Biochemist: What is the target?

Structural biologist: It is an actinomycete protein of the polyketide cyclase/dehydrase and lipid transport family. The site combines helical surface with neighboring loops, and the minibinder lays two helices against it. All structures and binding changes here are computational predictions, not observations.

Biochemist: The target sequence is: MTTTFENTVEIGRSRGEVFSYLAELGNLPAWNYAIKRTVRHSPGPVGVGTLYIQERSLPRPMTEELTVTAFEPDSLLRVSGGFGPYTGSSTYELTSAGDGGTLLRNTIELEPQGILSALAAIATRKVKSAVAENLLVLKKILES

The starting binder is: QTLEELIKEVEEFWDNYFKQQREFIKEKGKNEESAKKFKEKSSKEMERKFKKIISRAGKEFYDD

Structure prediction before any mutation:
């Protein structure tokens, strides 16, 4: 069963500034509460097919693989792979907002996996809220 | 014992998660190193609680 939810945040910085920070996935621990470390594990410039190995600390320690599955500079980033007790994708769409800012739309698509599936279905609403809080940290970092 | 009790435990886990996430954000606004230490400590506590929920769920849903 695939679950989809969306969060939006307006960031008072240009799309170029927002995208550059966001697309550097090594930055994830700074704004994503659940992530301990994200390290690139493929050669060449970042783009579709770029592989990352991610260490998650919450809800428990796990190692995950992430792949960039869409990459349009200043506009679109999709990362697919592990998401704790889920697999799925996180898509970031950037559009211009008033006063030179950015409207960031983050669409998350998740599917429960393995032995944790029974618990994950119960927690979906809470995951949406946790993602929303992460995006507020991202906004705060970018606007500081 | 029941599915309702398991749901309540999962909801309590998440309520604590958000409380600690907000505390992490407050610490991050003050000092990056103290925020990192807070996250490491709170992560271990949450891991223990999550493992207890998983063990109980195994008994409730995978009772063999």
């Amino acid at each position: 069963m695939t679950t989809t939810f969306e969060n939006t945040v307006e960031i008072g910085r240009s799309r170029g500034e927002v995208f550059s920070y966001l697309a550097e996935l090594g930055n994830l621990p700074a704004w994503n509460y659940a992530i301990k470390r994200t390290v690139r594990h493929s050669p060449g410039p970042v783009g579709v097919g770029t592989l990352y190995i991610q260490e998650r600390s919450l809800p428990r320690p796990m190692t995950e693989e992430l792949t960039v599955t869409a990459f349009e500079p200043d506009s679109l980033l999709r990362v697919s792979g592990g998401f704790g007790p889920y697999t799925g994708s996180s898509t970031y769409e950037l559009t211009s907002a008033g006063d030179g800012g950015t409207l960031l739309r983050n669409t998350i698509e998740l599917e429960p996996q393995g032995i944790l599936s029974a618990l994950a279905a119960i927690a979906t609403r809470k995951v949406k809220s946790a993602v929303a809080e992460n995006l507020l940290v991202l906004k705060k970092i970018l606007e500081s | 014992q029941t599915l309702e009790e398991l749901i309540k435990e999962v909801e309590e886990f998440w309520d604590n998660y958000f409380k600690q996430q907000r505390e992490f954000i407050k610490e991050k606004g003050k000092n990056e190193e103290s925020a990192k230490k807070f996250k490491e400590k709170s992560s271990k506590e949450m891991e223990r609680k999550f493992k207890k929920i998983i063990s109980r769920a195994g008994k409730e849903f995978y009772d063999d």

Round one changes the binder's glutamate 47 to alanine. What happens?

Structural biologist: Glu47, in helix 2, rests against the target's Arg60 and Pro61. The mutation is expected to enhance affinity greatly and becomes the baseline. Ala47 only grazes that loop, while binder Lys39 trades a backbone hydrogen bond to target Tyr33 for bonds to Pro29 and Asn32. Glutamate forms no salt bridge here, so partly burying its charge may be costly.

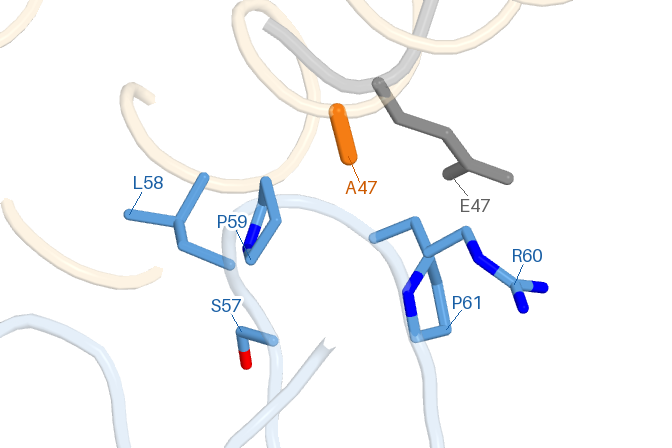
Glutamate 47 to alanine beside target Ser57 through Pro61, with the old side chain gray, the new one orange and target residues blue. Here and below, any dashes link polar atoms that lie close in one sampled model; a bond that most other predictions lack is treated as absent in the text.

Biochemist: What about tyrosine 17 to glutamine?

Structural biologist: This helix 1 tyrosine lies against target Tyr33, Leu58 and Ala130. Replacing it is predicted to destabilize the complex severely, so the baseline stands. No reliable binding pose emerges. Presumably a flexible, polar amide cannot replace a ring bridging the target's loops and helix.

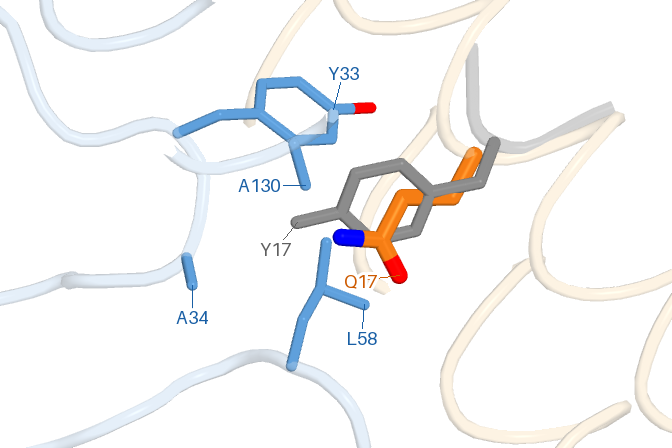
Tyrosine 17 to glutamine, with target Tyr33, Ala34, Leu58 and Ala130.

Biochemist: And phenylalanine 24 to tryptophan?

Structural biologist: Phe24, further along helix 1, contacts target Tyr33. The mutation is predicted to stabilize the complex and is carried forward. Trp24 keeps Tyr33 and also reaches Ala30, Trp31 and Val137, so the larger ring probably covers hydrophobic surface that phenylalanine leaves open.

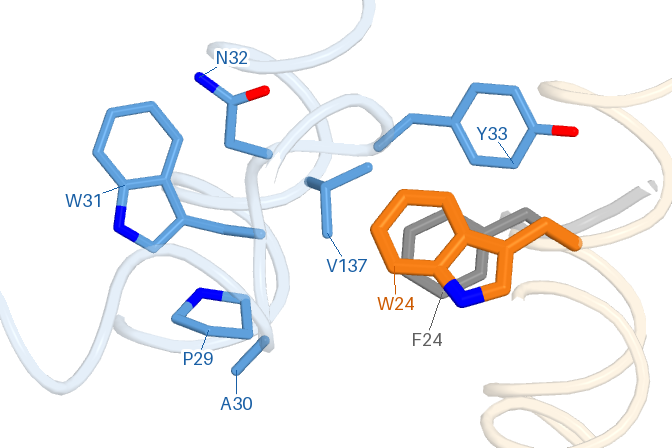
Phenylalanine 24 to tryptophan, with target Pro29 through Tyr33 and Val137.

Biochemist: How does lysine 39 to leucine fare?

Structural biologist: From helix 2, Lys39 hydrogen-bonds to the target backbone at Pro29, Asn32 and Ile35, and leans on Tyr33. Leucine is expected to reduce affinity sharply and is dropped. It still meets Tyr33, but the hydrogen bonds vanish, and binder Trp24 loses target Ala30. Lysine's amino group likely anchors this loop through its carbonyls.

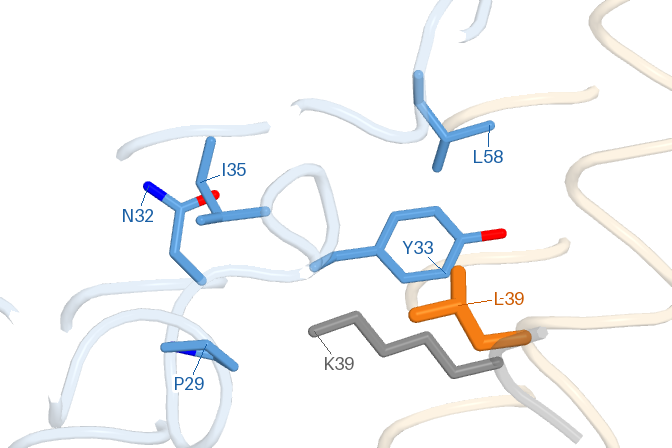
Lysine 39 to leucine, with target Pro29, Asn32, Tyr33, Ile35 and Leu58.

Biochemist: Suppose we change lysine 39 to isoleucine and serine 43 to proline.

Structural biologist: Lys39 has those same contacts, and Ser43, a turn away, touches target Leu58. The pair is predicted to destabilize the complex greatly, and neither is kept. Ile39 retains only Tyr33, and Pro43 stays against Leu58. The missing hydrogen bonds echo the leucine result, but proline may also strain the helix, and the effects cannot be separated.

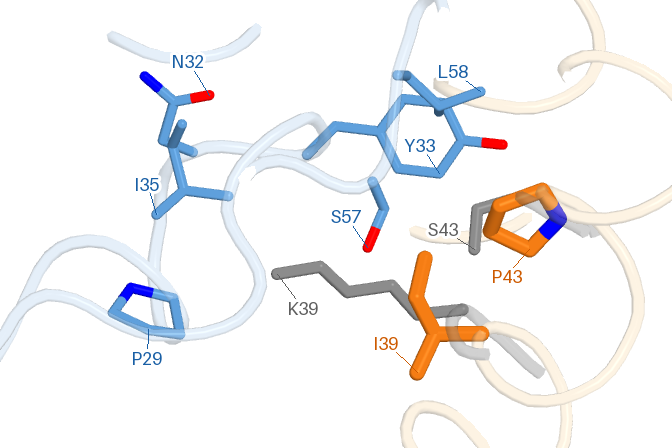
Lysine 39 to isoleucine and serine 43 to proline, with target Pro29, Asn32, Tyr33, Ile35, Ser57 and Leu58.

Biochemist: What does glutamate 11 to lysine do?

Structural biologist: Glu11, in helix 1, has no lasting contact with the target. Predicted affinity is essentially unchanged, so glutamate stays. Lysine merely brushes target Ile122, suggesting that the position is too peripheral for a charge reversal to matter.

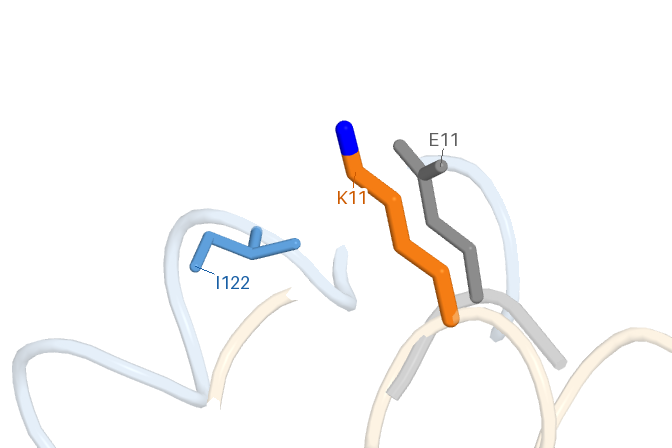
Glutamate 11 to lysine near target Ile122.

Biochemist: Then phenylalanine 18 to leucine, with phenylalanine 50 to tyrosine?

Structural biologist: Phe18, in helix 1, sits on target Lys126, Ser129 and Ala130, and Phe50, in helix 2, on Pro59 and Arg60. Together the mutations are expected to enhance affinity, and both join the baseline. Each new residue keeps its predecessor's partners, so the contacts don't explain the gain, and neither can be credited alone.

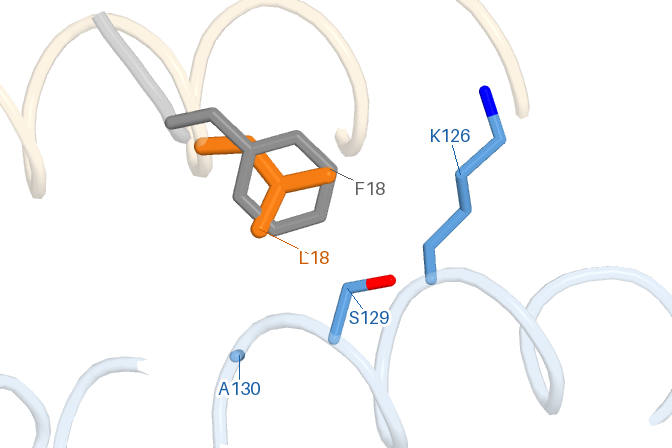
Phenylalanine 18 to leucine, with target Lys126, Ser129 and Ala130.

Biochemist: How about tyrosine 17 to valine, with phenylalanine 61 to leucine?

Structural biologist: Tyr17 spans target Tyr33, Leu58 and Ala130, while Phe61, at the end of helix 2, touches Ile115. This combination is expected to reduce affinity and is set aside. Leu61 keeps Ile115, but Val17 scarcely reaches Tyr33 or Leu58, and binder Met46 loses Tyr33. I suspect the valine, though this round cannot isolate it.

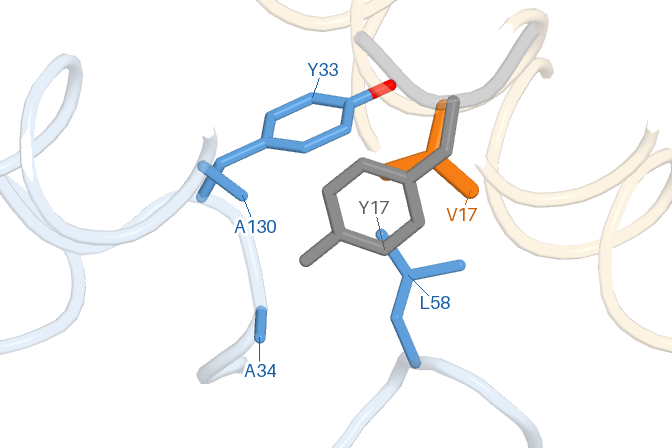
Tyrosine 17 to valine, with target Tyr33, Ala34, Leu58 and Ala130.

Biochemist: And alanine 47 to serine?

Structural biologist: In the current baseline, Ala47 contacts target Pro61. The complex is predicted to be about equally stable, and alanine remains. Ser47 shifts toward Arg60, and binder Lys51 settles against Arg60 and Pro61. A small, neutral polar group seems acceptable here.

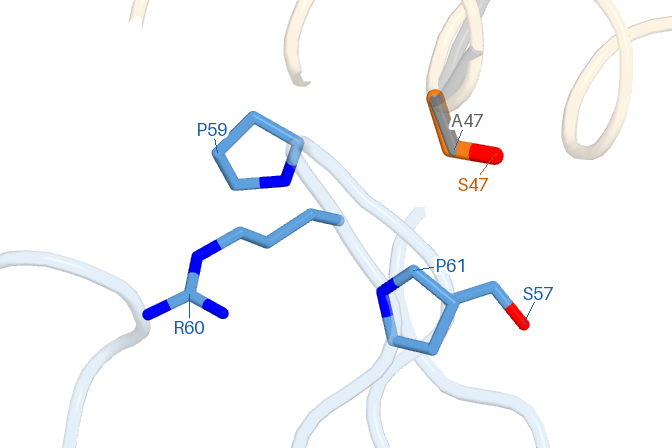
Alanine 47 to serine, with target Ser57, Pro59, Arg60 and Pro61.

Biochemist: What does tyrosine 17 to valine do on its own?

Structural biologist: Again we start from a ring touching target Tyr33, Leu58 and Ala130. Valine is predicted to destabilize the complex, so tyrosine stays. Val17 holds only Tyr33, and binder Met46 loses Tyr33 and Leu58. Given the glutamine result too, the ring probably both fills this space and supports neighboring packing.

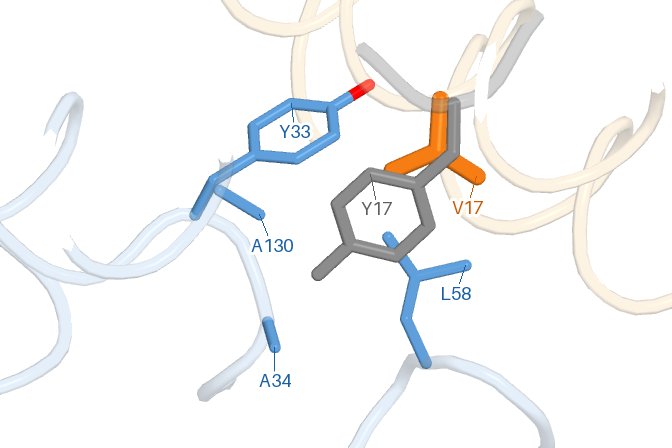
Tyrosine 17 to valine alone, with target Tyr33, Ala34, Leu58 and Ala130.

Biochemist: What about glutamate 11 to leucine?

Structural biologist: Glu11 still lacks a steady target partner. No real change in affinity is expected, and the baseline holds. Leu11 does nestle against target Ile122 and Lys126, but added contact at the rim apparently earns little.

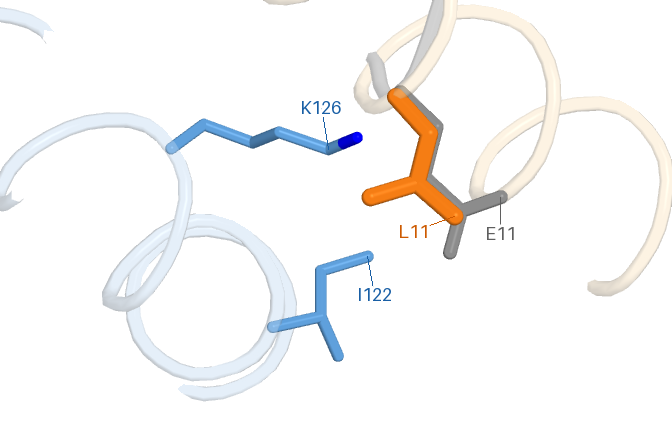
Glutamate 11 to leucine, with target Ile122 and Lys126.

Biochemist: And alanine 47 to glutamine?

Structural biologist: Ala47 rests on target Pro61. Predicted stability hardly moves, so glutamine is not adopted. It keeps Pro61 and hydrogen-bonds to the backbone of Ser57. Since glutamine is about glutamate's size, the original drawback here was probably charge rather than bulk.

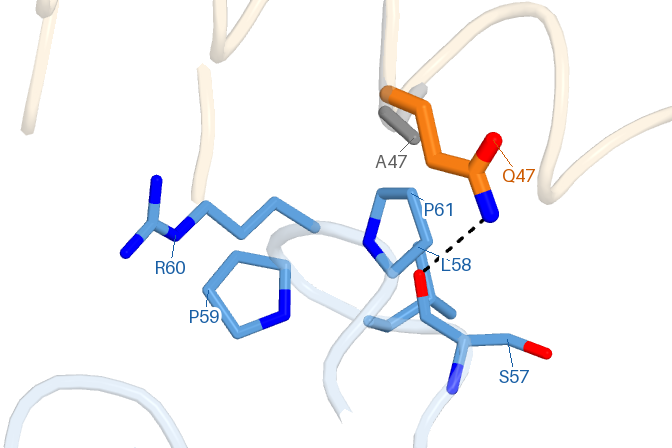
Alanine 47 to glutamine beside target Ser57 through Pro61.

Biochemist: What follows from tryptophan 14 to alanine, with glycine 58 to arginine?

Structural biologist: Trp14, in helix 1, covers target Ala123, Lys126 and Val127, while the binder's Gly58, in helix 2, makes no consistent contact. The pair is expected to leave affinity about the same and is not kept. Ala14 retains only Lys126, and the new arginine skims target Ile115. The contacts don't explain this tolerance. Trp14 may be dispensable, or replacing glycine in a helix may offset its loss.

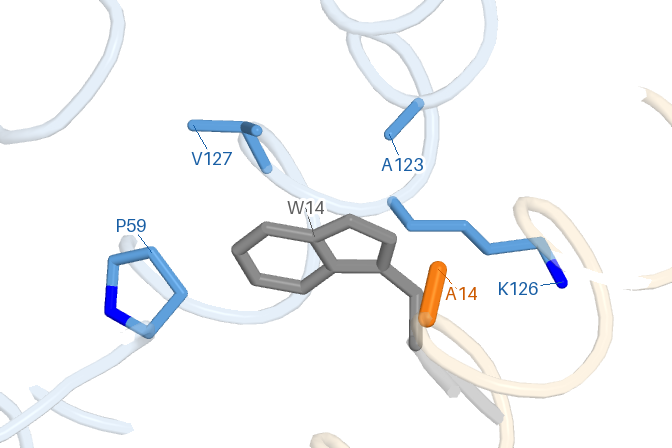
Tryptophan 14 to alanine, with target Pro59, Ala123, Lys126 and Val127.

Biochemist: And phenylalanine 13 to asparagine, with serine 43 to threonine?

Structural biologist: Phe13, in helix 1, meets target Pro59, and Ser43 meets Leu58. Stability is predicted to stay level, so the baseline is unchanged. Asn13 leaves the interface, Thr43 adds target Tyr33, and binder Glu11 gains salt bridges to Arg125 and Lys126. Binder Leu18 and Ile54 lose target Lys126 and Leu116, respectively, so gains and losses may cancel.

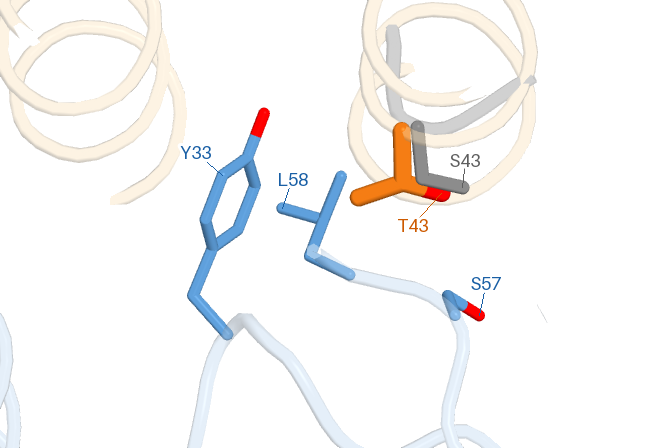
Serine 43 to threonine, with target Tyr33, Ser57 and Leu58.

Biochemist: How does alanine 57 to serine turn out?

Structural biologist: Ala57, late in helix 2, only just reaches target Leu119. Expected affinity is much the same, and alanine stays. Serine makes no persistent contact, so that faint touch probably contributes little.

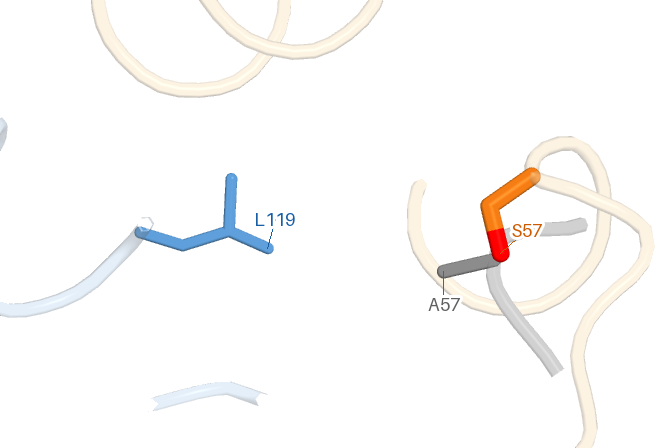
Alanine 57 to serine near target Leu119.

Biochemist: And leucine 18 to isoleucine?

Structural biologist: Leu18 lies on target Lys126, Ser129 and Ala130. The mutation is predicted neither to stabilize nor to destabilize the complex appreciably, and leucine is retained. Ile18 gives up Ser129, while binder Arg22 comes against target Glu133. Either aliphatic shape seems to suit this patch.

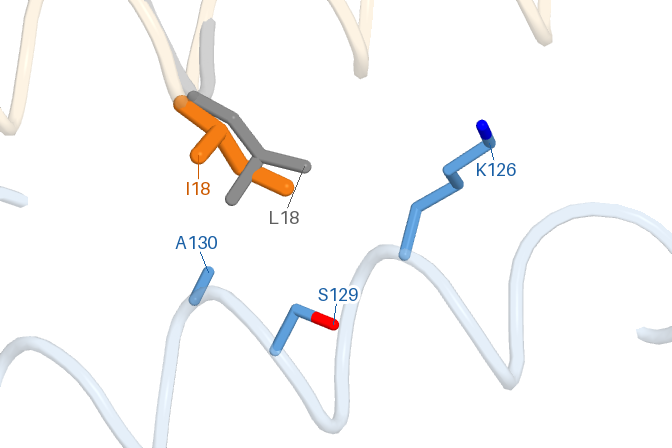
Leucine 18 to isoleucine, with target Lys126, Ser129 and Ala130.

Biochemist: Which design is best overall?

Structural biologist: The one combining glutamate 47 to alanine, phenylalanine 24 to tryptophan, phenylalanine 18 to leucine and phenylalanine 50 to tyrosine. Its interface is modelled with confidence, and it is expected to enhance affinity greatly over the start.

Its sequence is: QTLEELIKEVEEFWDNYLKQQREWIKEKGKNEESAKKFKEKSSKEMARKYKKIISRAGKEFYDD

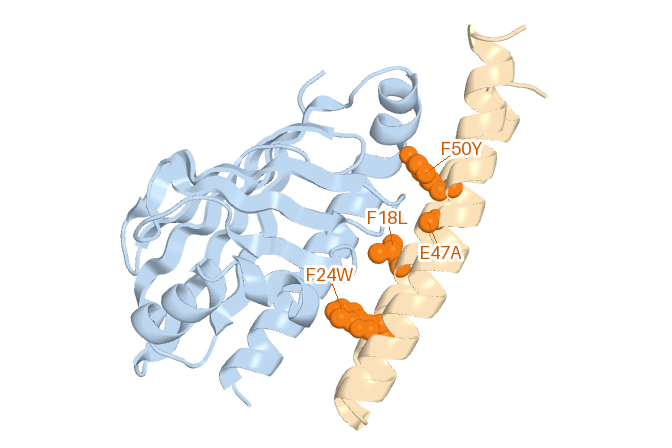
The final complex, with the target pale blue, the binder pale orange and side chains that differ from the start as orange spheres.

Biochemist: So what does this target want from a binder?

Structural biologist: The predictions favor surrounding the target's Tyr33 and its loop. On the binder, that means tyrosine at 17 reaching across to target Leu58 and Ala130, tryptophan at 24 extending toward Trp31 and Val137, and lysine at 39 donating hydrogen bonds to the loop backbone. Binder Gln21 and Ser42 also form hydrogen bonds in this region, though neither is varied.

At binder position 47, the predictions favor an uncharged residue, whether alanine, serine or glutamine. Leucine at 18 and tyrosine at 50 are favored as a pair, with isoleucine serving equally at 18. Positions 11 and 57 look permissive, while 13 and 14 are shown to tolerate change only alongside other mutations. The choices to avoid, by these predictions, are glutamate at 47, a smaller nonaromatic residue at 17, and a purely hydrophobic side chain at 39.